The binder covers a patch of loops, helices and a short stretch of strand on a glutathione S-transferase domain-containing protein from Brucellaceae. This surface mixes charged and nonpolar side chains and includes the end of the target's chain.

Here is the target: MNNQPKSVRTADDDHYSKPGPDEETGGVTGALGEGLSASYAPEPALSKPVVYLKKGCPFCFKLRLAFLEAGMLDCIELIEFAEGTTEQAQIREKLSPVLEDLSFPAAEVERGKYMKGSDALIKYFLGQKGIKAEALPTLQAYIDGPFAQLVERVKND

Here is the starting design, an 86-residue minibinder: LKEFHREASALANSPGIPSEVLGLVYEAQDMAAQFKKDSKAGQMRVYRSHIRRGRRLYRAFSSPADRDFARRAIRIFRKFYREAAQ

In silico complex, binder last:
Amino acid sequence: MNNQPKSVRTADDDHYSKPGPDEETGGVTGALGEGLSASYAPEPALSKPVVYLKKGCPFCFKLRLAFLEAGMLDCIELIEFAEGTTEQAQIREKLSPVLEDLSFPAAEVERGKYMKGSDALIKYFLGQKGIKAEALPTLQAYIDGPFAQLVERVKND
Amino acid sequence: LKEFHREASALANSPGIPSEVLGLVYEAQDMAAQFKKDSKAGQMRVYRSHIRRGRRLYRAFSSPADRDFARRAIRIFRKFYREAAQ
């Protein structure tokens, strides 16, 4: 339930009722640490995190811009889809069982571990590189400018 | 919010739904989730915005079946607009 009185620009929300980047069974370290990487099969390349972006979504662009400015695009597989498409329906079918109140951007951040919300995802990924979002001037200019304007339009339409 | 997503998904899964209504319904689910912790007024504005967009689609469609889908989407958004007001 939404118990928090939010008044401003917090467009992406918490998912505190969901385990965020916390422990998941079958996480990367678990799989690699068990030595269950069978000697007969080459160790599968660790998949890049997979991030699902909706075209035209200001929250999705916020995350994409964060990746670009932090130099992380090479580390991320981006899957972009358009509103109202078969691809969107397929993505939602895949993600709805694993993400309550699904919204975009959404991501498989590690094998079997899912997260959503642009602020949560920015914090998660940039934190892995020791980068503070507040230190990224282009991202901050977007957040304080076009993003804030677009969010207000959604609320005032 | 779970109830809105359930009803919206039922419409989204309807055979024959036009892509414009499907996108409207999916965007409404996304935005309702994005703003679920916003103020009551903020949540209501999300539903109202999608009601208006649904009306624009209704006016743009010529097919009675497509117009029916737009009307059904609007009905869902109105229901949850009213519920957010409570």

The binder's second helix lies across the site, from the target's E83 and R92 to its F59. The first helix meets the target loop around D101, and the third meets the target's K155 and D157. Every structure and outcome here reflects a model's prediction, with nothing measured in a lab. Each round mutates the running best, which at first is the starting design.

## Round 1: Two tyrosines

Do D30Y and F35Y together help or harm binding? They harm it badly, the prediction says. In the running best, the binder's D30 forms salt bridges with the target's K54 and R92, while its F35 rests against the target's F59, V151 and K155. The variant has no reliable placement. Lost charge or added bulk could be responsible, and we cannot separate the mutations.

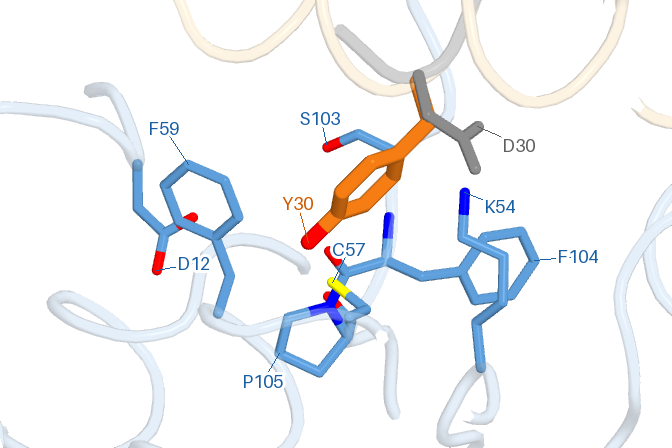
D30Y laid onto the earlier pose near target K54, F59 and F104, with the old side chain gray, the new one orange and target residues blue. Only one of the repeated predictions is pictured each time, with dashes for its possible hydrogen bonds; the description keeps to bonds found in a majority of the models.

## Round 2: A longer acid

Does the D38E variant retain less affinity than the running best? Yes, it is predicted to retain far less. D38, in a binder loop, pairs with the target's K155. Glutamate keeps the charge and adds one methylene, yet the model can no longer place the binder confidently. Perhaps this loop depends on aspartate's particular geometry.

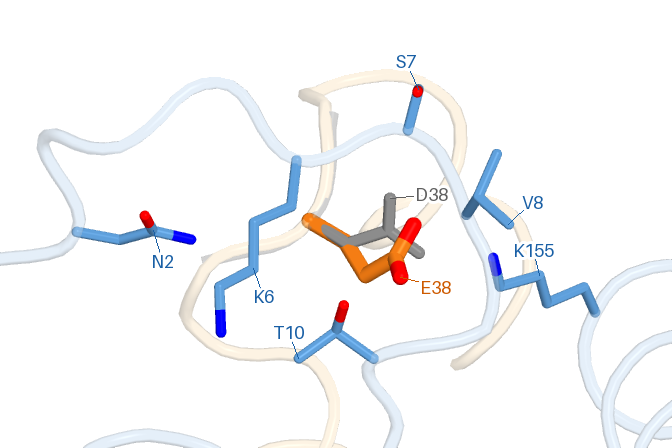
D38E laid onto the earlier pose, with target K6, T10 and K155.

## Round 3: Polar residues in the second helix

Is G23N with Q34S a neutral change? No, it is computed to be highly detrimental. The binder's G23 only grazes the target's E83 and G84, but its Q34 lies against target F59 and S103 and hydrogen-bonds to the backbone of F104. Serine is probably too short to do that, though the variant's pose is uncertain and G23N may share the blame.

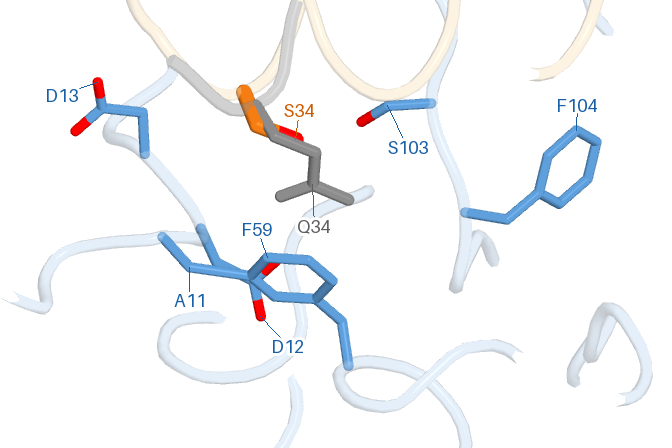
Q34S laid onto the earlier pose, with target F59, S103 and F104.

## Round 4: Two positive residues

Are K36Q and R45D tolerated without loss of affinity? No, predicted affinity is lost. The binder's loop residue K36 forms a salt bridge with target D101. R45, in the third helix, hydrogen-bonds to the backbone of target K155 despite their like charges. Aspartate might seem a better neighbour for lysine, but no dependable pose emerges, and losing the D101 pairing may outweigh any benefit.

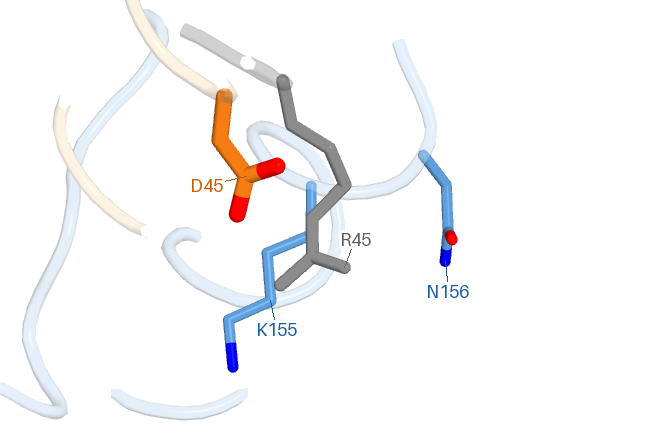
R45D with target K155 and N156.

## Round 5: Serine at position 30

Plainly put, does D30S help or harm? It severely harms modelled binding. Serine is small and uncharged, so it cannot replace the salt bridges to the target's K54 and R92, and the binder's position becomes uncertain. With no second mutation and no added bulk, this result suggests that the carboxylate itself matters.

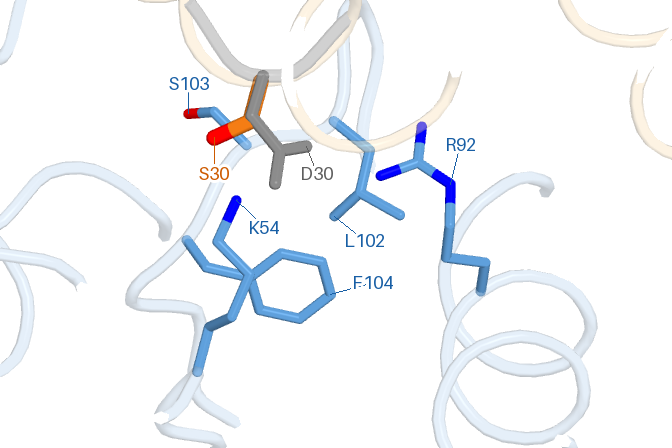
D30S laid onto the earlier pose, with target K54, R92 and F104.

## Round 6: An acid and an amide

Does a variant with Y26D and Q43N hold less affinity? Yes, far less is expected. The binder's Y26, in the second helix, spreads its ring over the target's Q88, A89 and R92, while Q43, in the third, has no lasting contact. Losing the ring is the likelier cause, although there is no trustworthy pose or single mutation to confirm it.

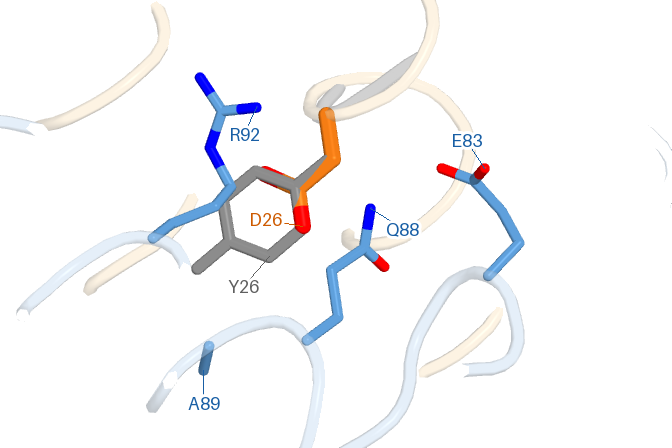
Y26D laid onto the earlier pose, with target Q88, A89 and R92.

## Round 7: Tryptophan and leucine

Are Y26W and E27L neutral as far as binding goes? No, the model finds them detrimental. Tryptophan enlarges the ring facing the target's Q88, A89 and R92, and leucine replaces a residue whose backbone hydrogen-bonds to target E83. The new contacts are unresolved. The ring may be too large, or leucine may suit its polar surroundings poorly.

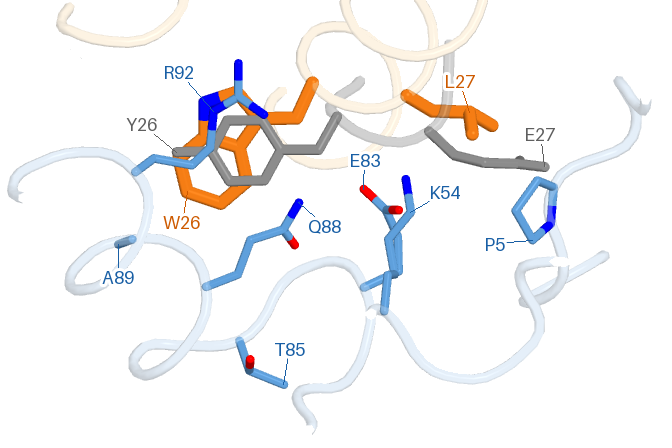
Y26W and E27L with target E83, Q88, A89 and R92.

## Round 8: Leucine and serine

Can the binder take D30L and K37S without losing affinity? No, computed affinity falls steeply, and no pose is convincing. The binder's loop residue K37 has no regular partner, so suspicion falls on position 30. Leucine is close to aspartate in size but, like tyrosine and serine, cannot form salt bridges with target K54 and R92. The starting design remains the running best.

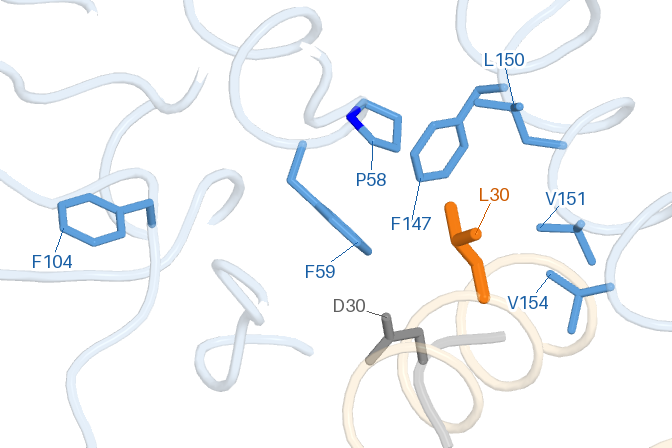
D30L with target F59, F104 and V151.

## Round 9: Phenylalanine and histidine

Do Y26F and E27H help or harm? They help predicted binding greatly, and both are carried forward. The binder's F26 covers target Q88, A89 and R92 as tyrosine did, and its H27 now leans on target E83 in place of the backbone hydrogen bond.

The binder also shifts. Its D30 meets target F104 and nears the like-charged E83, while its Q29 and Q34 lose their hydrogen bonds to target R92 and F104, respectively. Removing an acid beside E83 may ease repulsion, and shedding the hydroxyl may improve the ring's fit, but neither mutation can claim the gain alone.

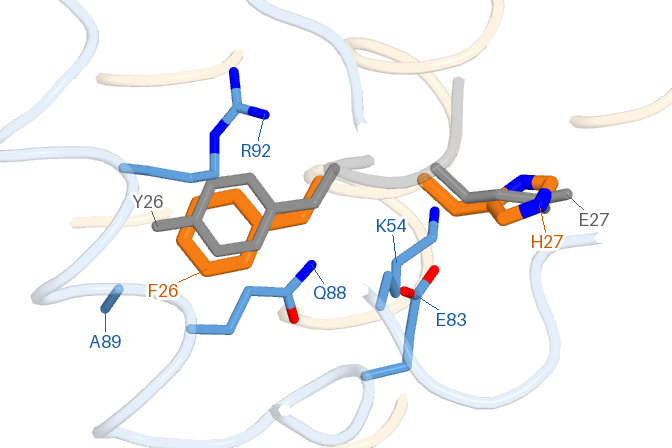
Y26F and E27H with target E83, Q88, A89 and R92.

## Round 10: Glutamate and phenylalanine

Do S19E and D38F leave less affinity than the new running best has? Yes, much less, by the prediction. In the current pose, S19 in the binder's second helix only brushes target G84, and D38 only brushes target K155. Such light contacts do not explain why the variant cannot be placed reliably, though round 2 also points to a sensitive position 38.

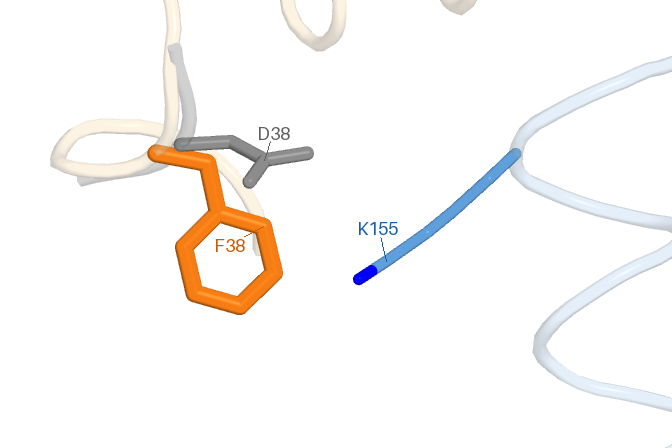
D38F laid onto the earlier pose, with target K155.

## Round 11: The first residue

Is L1M a neutral change? No, it benefits predicted binding and joins the running best. Leucine at the binder's tip rests against target D101, whereas the more flexible methionine hardly reaches it. The contacts do not explain the gain.

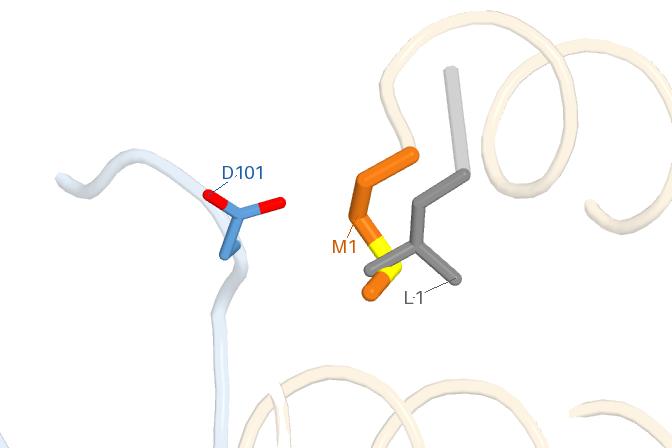
L1M with target D101.

## Round 12: The flanking helices

Are N13R and G42V tolerated? Yes, and modelled affinity even improves, so both are kept. Neither binder position had a steady partner before. Now R13, in the first helix, forms a salt bridge with target E93, and V42, in the third, sits against target K155.

As the pose adjusts, the binder's Q34 regains its bond to the target's F104 backbone, its F35 reaches target V154, and its R45 moves its packing from target K155 to D157. Both mutations plausibly widen the interface, but their shares are unknown.

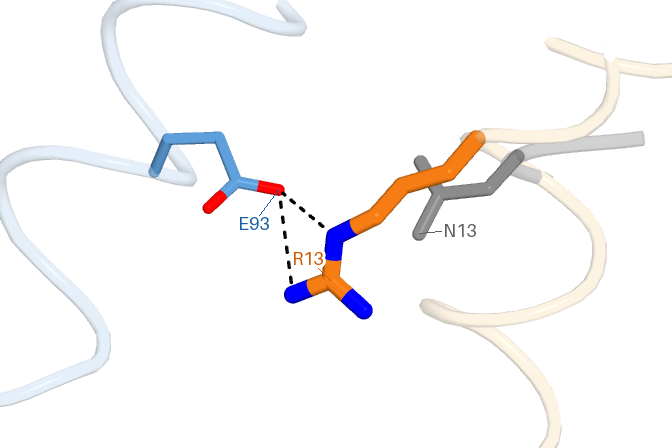
N13R with target E93.

## Round 13: Asparagine and lysine

Do H5N and R45K help or harm? Neither, really: predicted binding is about the same, and the running best stands. In the binder's first helix, N5 gives up most of histidine's contact with target D101. K45 keeps the bond to the target's K155 backbone and lies along K155, N156 and D157, while the binder's S49 loses its hydrogen bond to D157. These changes appear to be minor or to cancel.

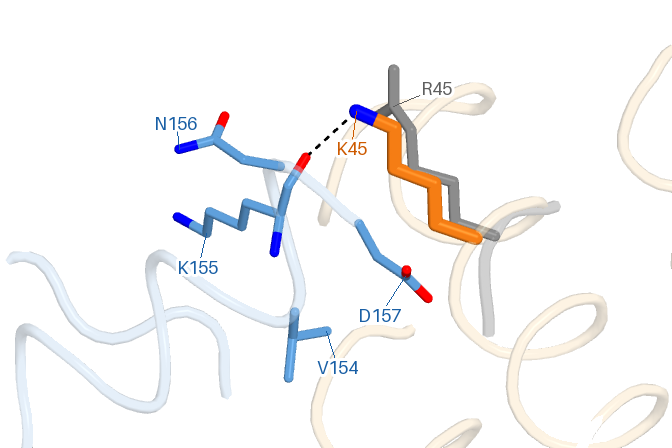
R45K with target K155, N156 and D157.

## Round 14: Alanine at position 45

Does the R45A variant retain less affinity? No, it is expected to retain about the same, and the running best keeps R45. Alanine loses the bond to the target's K155 backbone and only skims V154, K155 and D157. Arginine's contacts apparently add little on balance, perhaps because holding a long, charged side chain in place has its own cost.

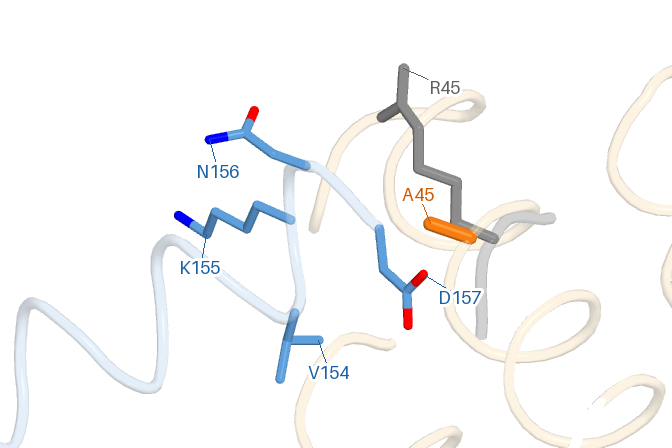
R45A with target V154, K155 and D157.

## Round 15: Valine at position 35

Is F35V neutral for binding? No, it is strongly detrimental in the model. F35, at the end of the binder's second helix, nestles against target F59, V154 and K155. Valine keeps no steady contact, the pose moves, and the binder's M31 leaves target V154. Being nonpolar seems insufficient without the ring's reach.

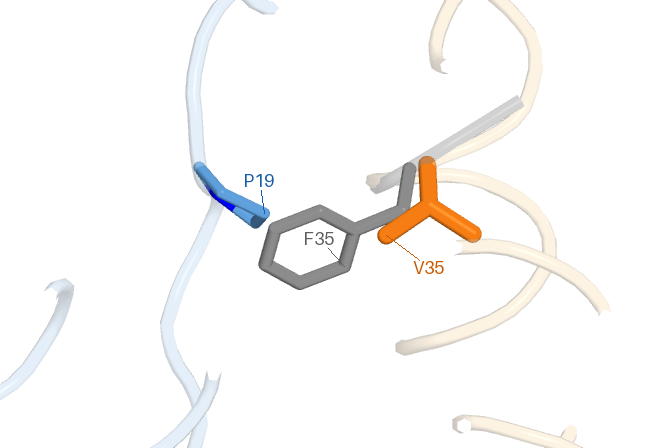
F35V with target P19, the old binder laid onto the new pose.

## Round 16: Glycine at position 33

Is A33G tolerated without loss of affinity? No, the predicted loss is large. The binder's A33 sets its methyl group against target D101, while glycine scarcely meets it and the binder shifts. Glycine also favors helices much less than alanine does, so it may loosen the second helix as well as leave a gap.

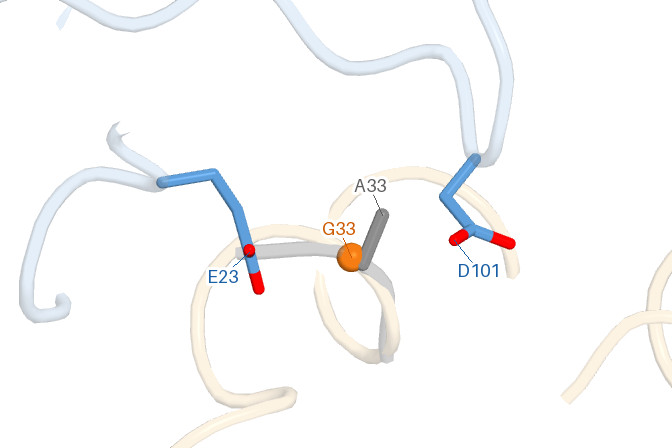
A33G with target E23 and D101, the old binder laid onto the new pose.

## Round 17: Tyrosines at 35 and 45

Do F35Y and R45Y help or harm? They harm predicted binding and are not kept. The binder's Y35 holds target V154 but loses F59 and K155, while its Y45 lies against target V154 and D157 without the bond to K155. In the altered pose, binder M31 leaves V154, and binder Q34 and R48 lose their bonds to the target backbone at F104 and D157. Since position 45 accepts lysine and alanine, the hydroxyl at 35 is the likelier cause, though it is never tested alone.

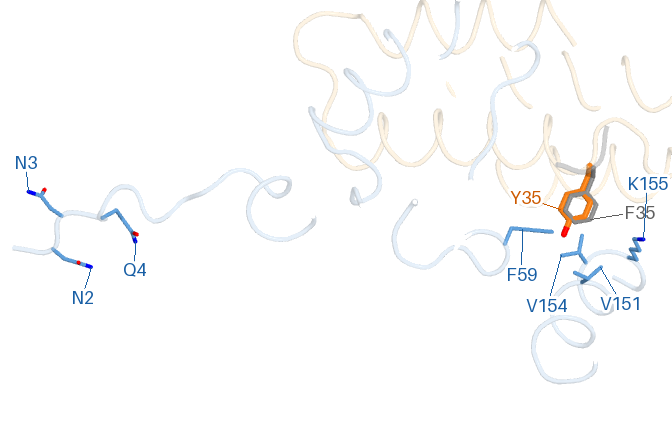
F35Y with target F59, V151, V154 and K155.

## What this target wants

The best design carries L1M, N13R, Y26F, E27H and G42V, and it is predicted to bind far better than the start.

Here is its sequence: MKEFHREASALARSPGIPSEVLGLVFHAQDMAAQFKKDSKAVQMRVYRSHIRRGRRLYRAFSSPADRDFARRAIRIFRKFYREAAQ

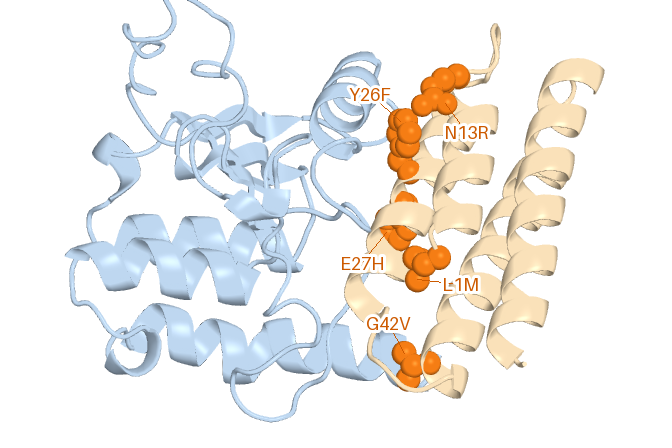
The whole final complex, with the target pale blue, the binder pale orange and side chains that differ from the start as orange spheres.

The predictions favor an interface carried by the binder's second helix. They want aspartate at 30 for the target's K54 and R92, alanine at 33 against target D101, and phenylalanine at 35 against target F59, V154 and K155. In the following loop, they prefer aspartate at 38 near target K155.

Paired mutations give less direct support to phenylalanine at 26 with histidine at 27, glutamine at 34 and lysine at 36. The same holds for arginine at 13 with valine at 42, which reach target E93 and K155. Methionine is favored at position 1 for no evident reason, while position 45 accepts arginine, lysine or alanine.

What should a designer avoid? The predictions argue against removing the charge at 30, putting glycine at 33, shrinking the ring at 35 to valine, or even lengthening the acid at 38. More tentatively, they also disfavor aspartate or tryptophan at 26, serine at 34 and tyrosine at 35.